# Minibinder substitutions against a Bacillota tRNA(adenine(34)) deaminase

The target is tRNA(adenine(34)) deaminase from Bacillota.

Target sequence: MDIKYFTKEMIREAYKAYKLDEIPVGCLIVKNNTIISRSYNTKYSTNIPINHAEILSIINSCKILNSLYLDNCSMFISLEPCTMCTGAIIESRIKNIFIGSSNPFNGFFSKNYYNHLPNLNITWLNDTTSEFLINKFFIKKRTKL

Starting binder sequence: NERLRTPRAKAAIREARDRNKRNGLRAAKAYLFDQVENRGVDILTVLDVIQVVQFGNDPEIEAVLRQ

All structures and binding effects described here are computed, and none is measured.

## p.Gln54Leu

With p.Gln54Leu, predicted affinity decreases sharply from that of the starting design, the first incumbent. Binder Gln54, in helix 3, only grazes target Thr128, yet the leucine mutant has no reliable modelled pose. So marginal a contact does not explain the loss.

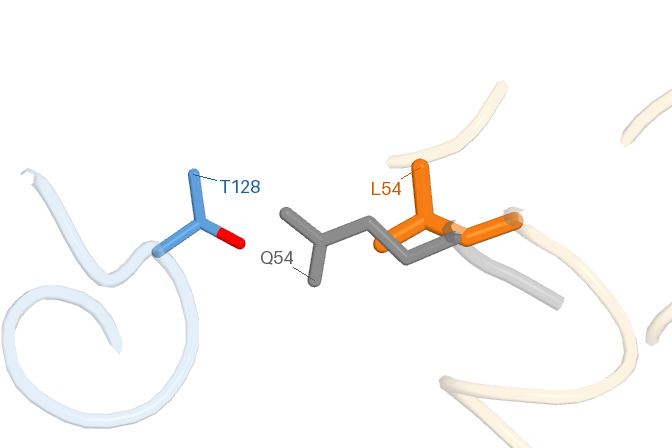
The site of p.Gln54Leu with target Thr128, showing the old side chain in gray, the new one in orange and the target in blue. Throughout, dashed lines are the polar contacts of just the one model drawn; the discussion ignores those that don't recur across predictions.

## p.Arg3Phe

The p.Arg3Phe mutant scores far below the incumbent. Binder Arg3 sits in a loop near target Lys8, another positive charge. Removing that repulsion might seem useful, but the mutant cannot be placed with confidence, and the contacts do not reveal why.

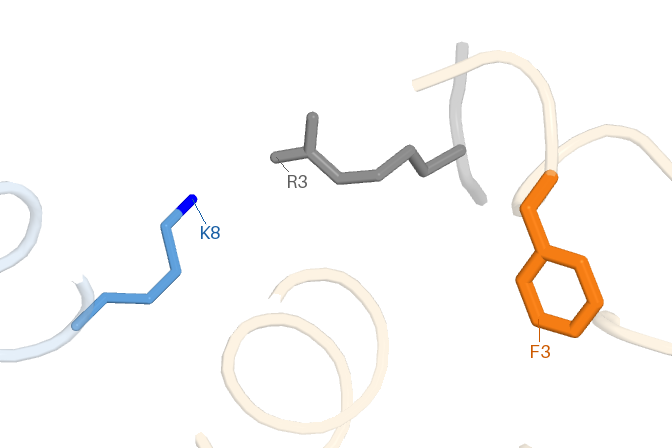
The p.Arg3Phe mutant laid onto the incumbent's pose, near target Lys8.

## p.Ile43Gly

The substitution p.Ile43Gly is expected to hurt greatly. Binder Ile43, in helix 3, rests against target Tyr15. Glycine offers that ring no side chain and tends to destabilize helices, either of which could explain why no convincing pose emerges.

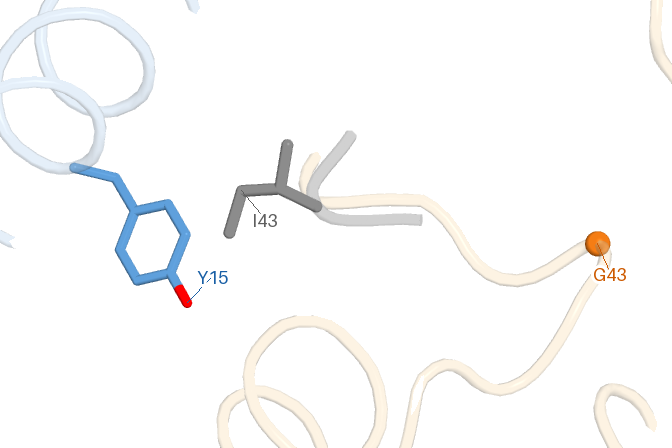
The p.Ile43Gly mutant overlaid on the incumbent's pose, with target Tyr15.

## p.Leu25Val/p.Ile43Met

The modelled interaction gets much weaker with p.Leu25Val/p.Ile43Met. In the incumbent, Leu25 of helix 2 brushes target Thr128, and Ile43 meets target Tyr15. Both positions stay hydrophobic, but the pose becomes uncertain. Side-chain shape may matter, although neither substitution can be blamed individually.

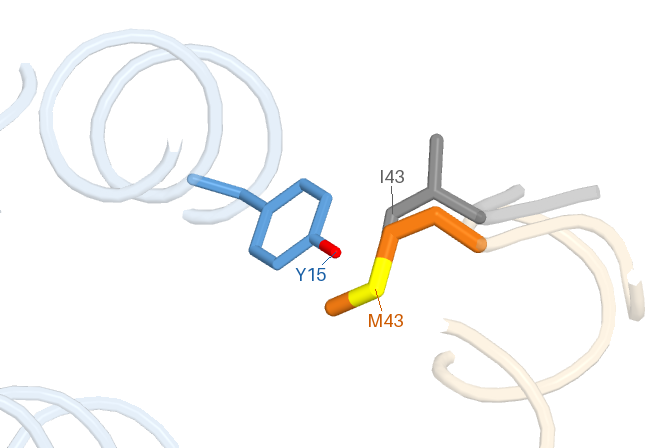
The p.Ile43Met substitution beside target Tyr15.

## p.Phe33Met

Predicted affinity decreases steeply with p.Phe33Met. Binder Phe33, in helix 2, lies in a largely nonpolar patch formed by target Tyr15, Thr129, Phe132 and Leu133. The mutant lacks a dependable pose, suggesting that a flexible hydrophobic chain cannot stand in for the broad, rigid ring.

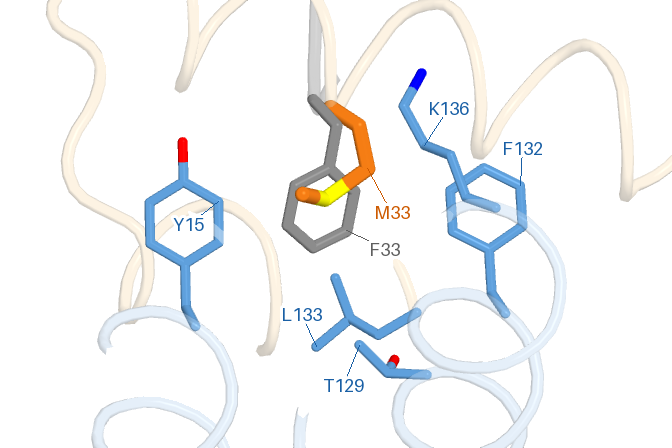
A view of p.Phe33Met among target Tyr15, Thr129, Phe132, Leu133 and Lys136.

## p.Arg3Trp/p.Leu44Tyr

The double mutant p.Arg3Trp/p.Leu44Tyr scores below the incumbent. It puts large aromatic rings in place of binder Arg3, near target Lys8, and binder Leu44, which leans from helix 3 onto target Arg12. Its placement is too uncertain to assign new contacts or apportion the loss.

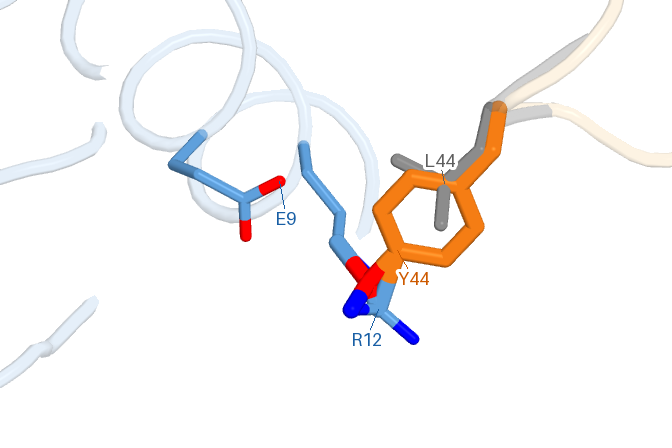
The p.Leu44Tyr substitution with target Glu9 and Arg12.

## p.Phe33Glu/p.Leu47Phe

Together, p.Phe33Glu/p.Leu47Phe are expected to hurt badly. Glutamate brings a charge to the nonpolar patch that binder Phe33 covers. Phenylalanine adds bulk in helix 3, where binder Leu47 nestles against target Lys8, Ile11 and Arg12. Either could be why the model finds no trustworthy arrangement.

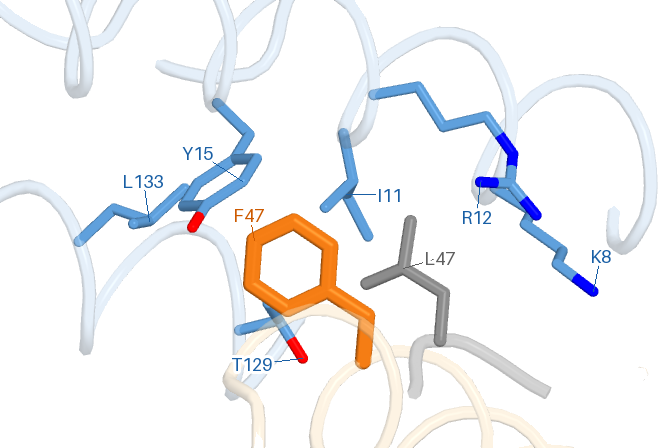
The p.Leu47Phe substitution amid target Lys8, Ile11, Arg12, Tyr15, Thr129 and Leu133.

## p.Glu37Trp/p.Asp48Glu

For p.Glu37Trp/p.Asp48Glu, the modelled interaction gets far weaker. Binder Glu37 in helix 2 forms a salt bridge with target Lys136, as binder Asp48 in helix 3 does with target Lys8. Tryptophan removes one charge and glutamate extends the reach of the other. Disturbed charge pairing is a plausible cause, but the pose is unresolved.

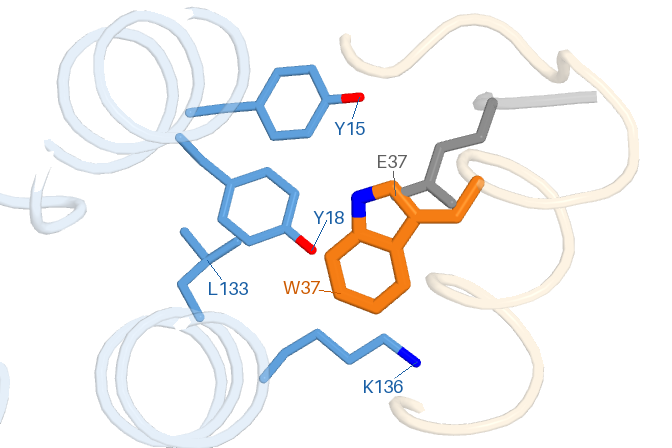
The p.Glu37Trp substitution near target Tyr15, Tyr18, Leu133 and Lys136.

## p.Lys29Ile

With p.Lys29Ile, predicted affinity increases greatly, and this mutant becomes the incumbent. Binder Lys29, in helix 2, lies against target Thr128, Thr129 and Phe132, hydrogen bonding to both threonines, including the Thr128 backbone. Isoleucine gives up those bonds but keeps the packing.

Nearby binder residues gain contacts: Leu25 settles onto target Thr128, Arg26 forms a salt bridge with target Glu131, and Ala30 meets target Phe132. A compact nonpolar side chain probably lets helix 2 seat better, and the lysine's hydrogen bonds may not have repaid the cost of shielding its charge from water.

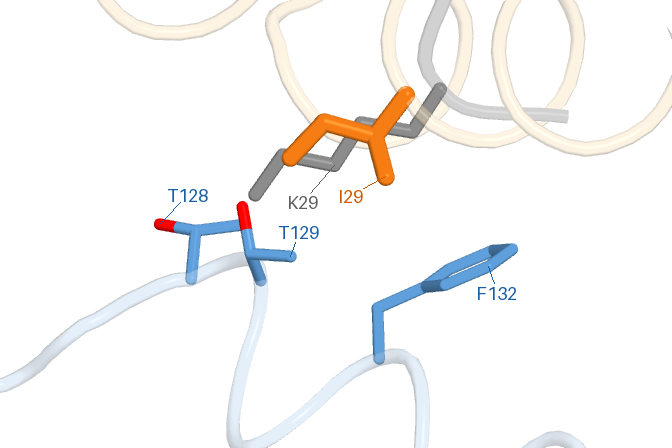
The p.Lys29Ile substitution against target Thr128, Thr129 and Phe132.

## p.Ile43Tyr

The p.Ile43Tyr mutant scores below the new incumbent. The tyrosine keeps the contact with target Tyr15 and also reaches target Arg12, but binder Val36 loses its hold on Tyr15. The larger ring may disturb the local fit. Alongside the glycine result, this suggests that isoleucine is about the appropriate size.

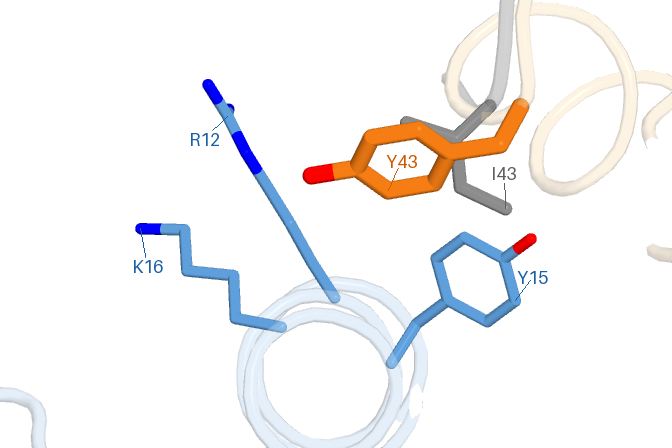
The p.Ile43Tyr substitution with target Arg12, Tyr15 and Lys16.

## p.Phe33Arg

Introducing p.Phe33Arg is expected to hurt severely. A long, charged side chain replaces the binder ring that spans target Tyr15, Thr129, Phe132 and Leu133, and no credible pose remains. Arginine probably matches neither the shape nor the nonpolar character of this patch.

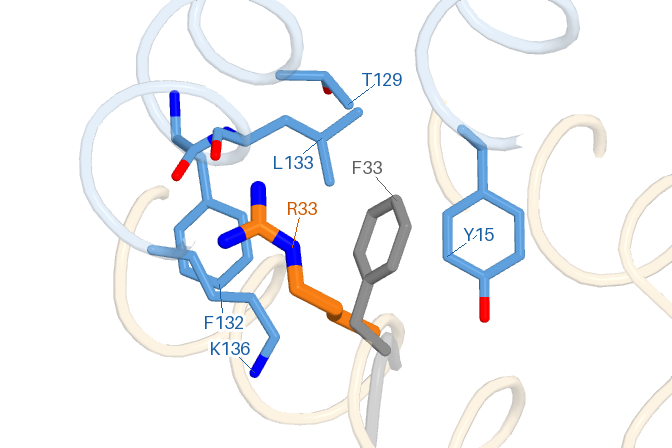
The p.Phe33Arg mutant laid onto the incumbent's pose, with target Tyr15, Thr129, Phe132, Leu133 and Lys136.

## p.Phe33Tyr

Predicted affinity decreases markedly with p.Phe33Tyr. Tyrosine adds only a hydroxyl to the binder's ring, yet the complex can no longer be modelled with confidence. The patch between target Tyr15 and Phe132 may lack room or a hydrogen-bond partner for it, so aromaticity alone seems insufficient.

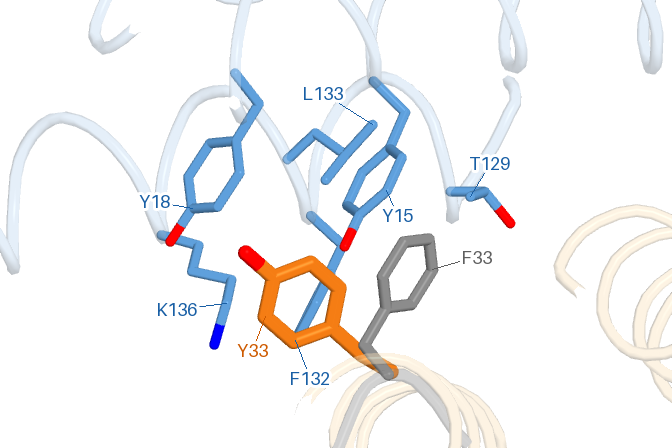
The p.Phe33Tyr mutant superposed on the incumbent's pose, with target Tyr15, Tyr18, Thr129, Phe132, Leu133 and Lys136.

## p.Arg26Tyr/p.Ile29Lys

The modelled interaction gets much weaker with p.Arg26Tyr/p.Ile29Lys. In helix 2, binder Tyr26 still touches target Phe132 but cannot make the arginine's salt bridge to target Glu131. The restored Lys29 recovers its hydrogen bonds to target Thr128 and Thr129, while binder Leu25 leaves target Thr128 and binder Phe55 leaves target Lys4. The result fits the earlier preference for isoleucine, though the tyrosine's share is unknown.

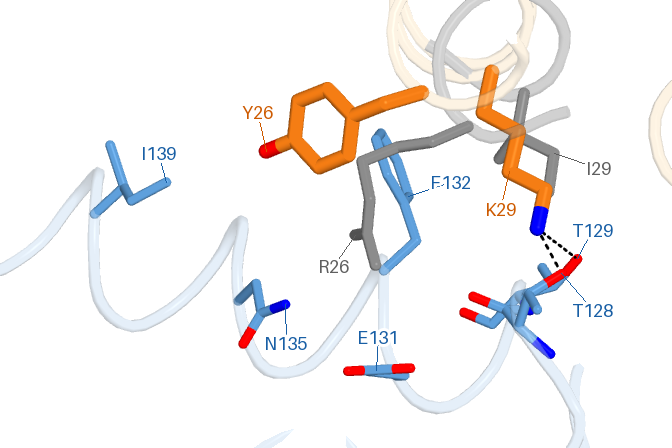
The p.Arg26Tyr/p.Ile29Lys substitutions facing target Thr128, Thr129, Glu131, Phe132, Asn135 and Ile139.

## p.Val36Ala/p.Pro59Ala

The pair p.Val36Ala/p.Pro59Ala is expected to help, and both substitutions carry forward in the new incumbent. Binder Val36, in helix 2, presses on target Tyr15, which alanine only skims. Binder position 59, in helix 4, has no consistent target contact before or after.

Elsewhere, binder Glu37 gains packing and a hydrogen bond with target Tyr18, and binder Arg26 comes to rest on target Thr128. The smaller residue at 36 may let helix 2 settle closer, or replacing proline may adjust the fold. Neither substitution is tested alone.

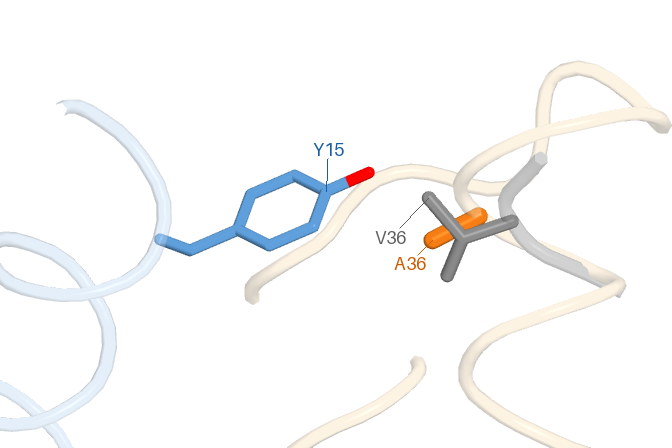
The p.Val36Ala substitution next to target Tyr15.

## p.Gln51Tyr

With p.Gln51Tyr, predicted affinity decreases. Binder Gln51, in helix 3, hydrogen bonds to the backbone of target Lys4 and lies along target Lys8. Tyrosine trades both contacts for packing on Lys4, which apparently does not make up for a well-placed amide.

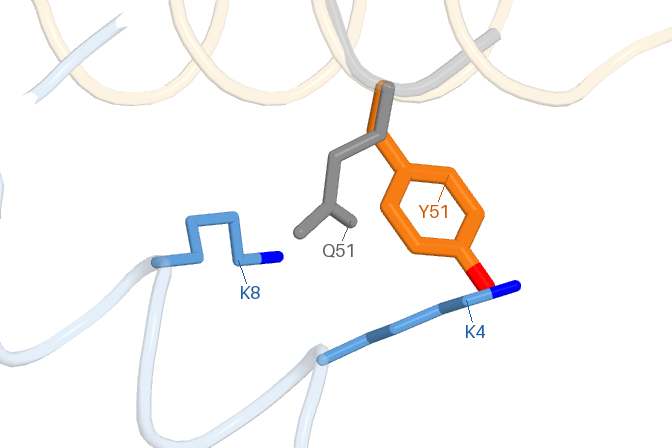
The p.Gln51Tyr substitution with target Lys4 and Lys8.

## p.Phe33Leu/p.Asp48Phe

The p.Phe33Leu/p.Asp48Phe mutant scores far below the incumbent. Binder Leu33 still reaches target Phe132 and Leu133 but misses Tyr15 and Thr129. Binder Phe48 replaces the salt bridge to target Lys8 with packing. Binder Leu44 now also touches that lysine, and binder Arg3 is no longer close to it. These apparent benefits seem outweighed by the poorer coverage at 33, the lost charge pair, or both.

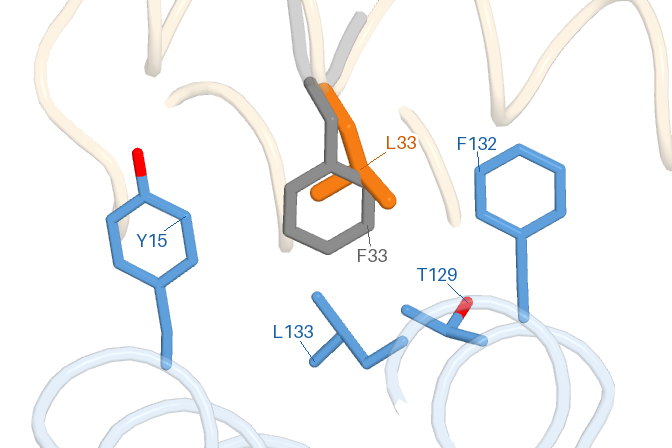
The p.Phe33Leu substitution among target Tyr15, Thr129, Phe132 and Leu133.

## p.Glu37Leu/p.Phe55Arg

The modelled interaction gets weaker with p.Glu37Leu/p.Phe55Arg. Binder Leu37 rests on target Tyr15 and Tyr18 but forfeits the glutamate's hydrogen bond to Tyr18 and salt bridge to Lys136. In helix 3, binder Phe55 packs against target Lys4, whereas arginine puts a like charge beside it. Both substitutions look electrostatically unfavorable, and their effects cannot be separated.

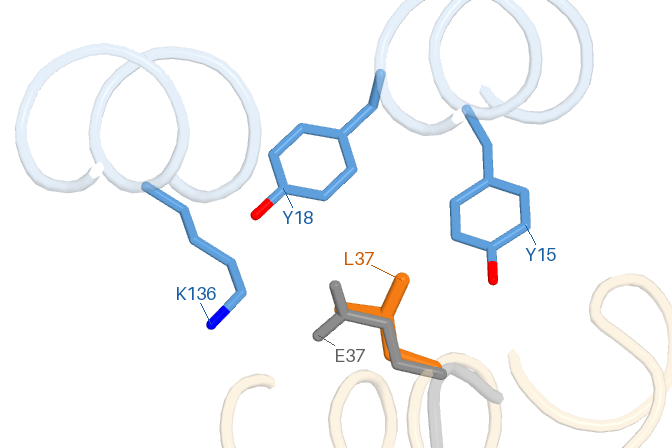
The p.Glu37Leu substitution with target Tyr15, Tyr18 and Lys136.

## The final design

The best design overall carries p.Lys29Ile/p.Val36Ala/p.Pro59Ala. It scores far above the starting binder, and its interface is predicted with confidence.

Final binder sequence: NERLRTPRAKAAIREARDRNKRNGLRAAIAYLFDQAENRGVDILTVLDVIQVVQFGNDAEIEAVLRQ

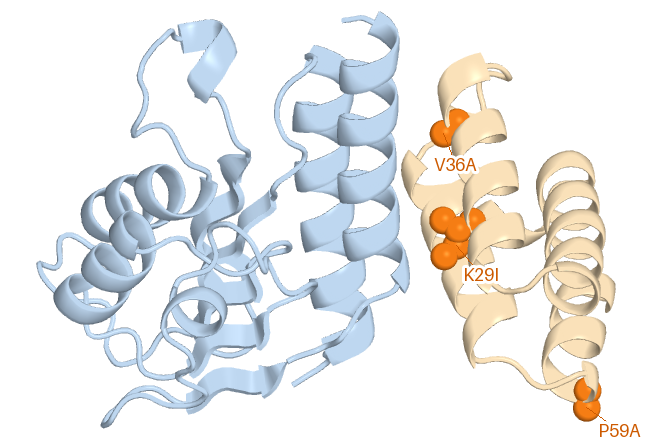
The whole final complex, with the target in pale blue, the binder in pale orange and the side chains that differ from the start as orange spheres.

## What the target wants from a binder

The predictions favor a closely fitted nonpolar center, presented by binder helices 2 and 3. The clearest preferences are Phe33, spanning target Tyr15, Thr129, Phe132 and Leu133, and Ile29, against target Thr128, Thr129 and Phe132. Binder Leu25 and Ala30 extend that surface, while Ile43 covers target Tyr15, and Leu44 and Leu47 lie along the target's stretch from Lys8 to Arg12. Alanines at binder positions 36 and 59 are favored as a pair.

Around the edge, the favored design uses complementary polar groups: binder Arg26 for target Glu131, Glu37 for target Tyr18 and Lys136, Asp48 for target Lys8, and Gln51 for the backbone of target Lys4, with binder Phe55 packed on that lysine. Except for Gln51, the evidence here comes from paired substitutions and is less certain.

The predictions argue against replacing binder Phe33, even with tyrosine, against lysine at 29, and against glycine or tyrosine at 43. They also discourage trading the edge's salt bridges and hydrogen bonds for extra hydrophobic bulk. Even binder Arg3 and Gln54, whose contacts look dispensable, are better left alone than exchanged for the hydrophobic residues tried.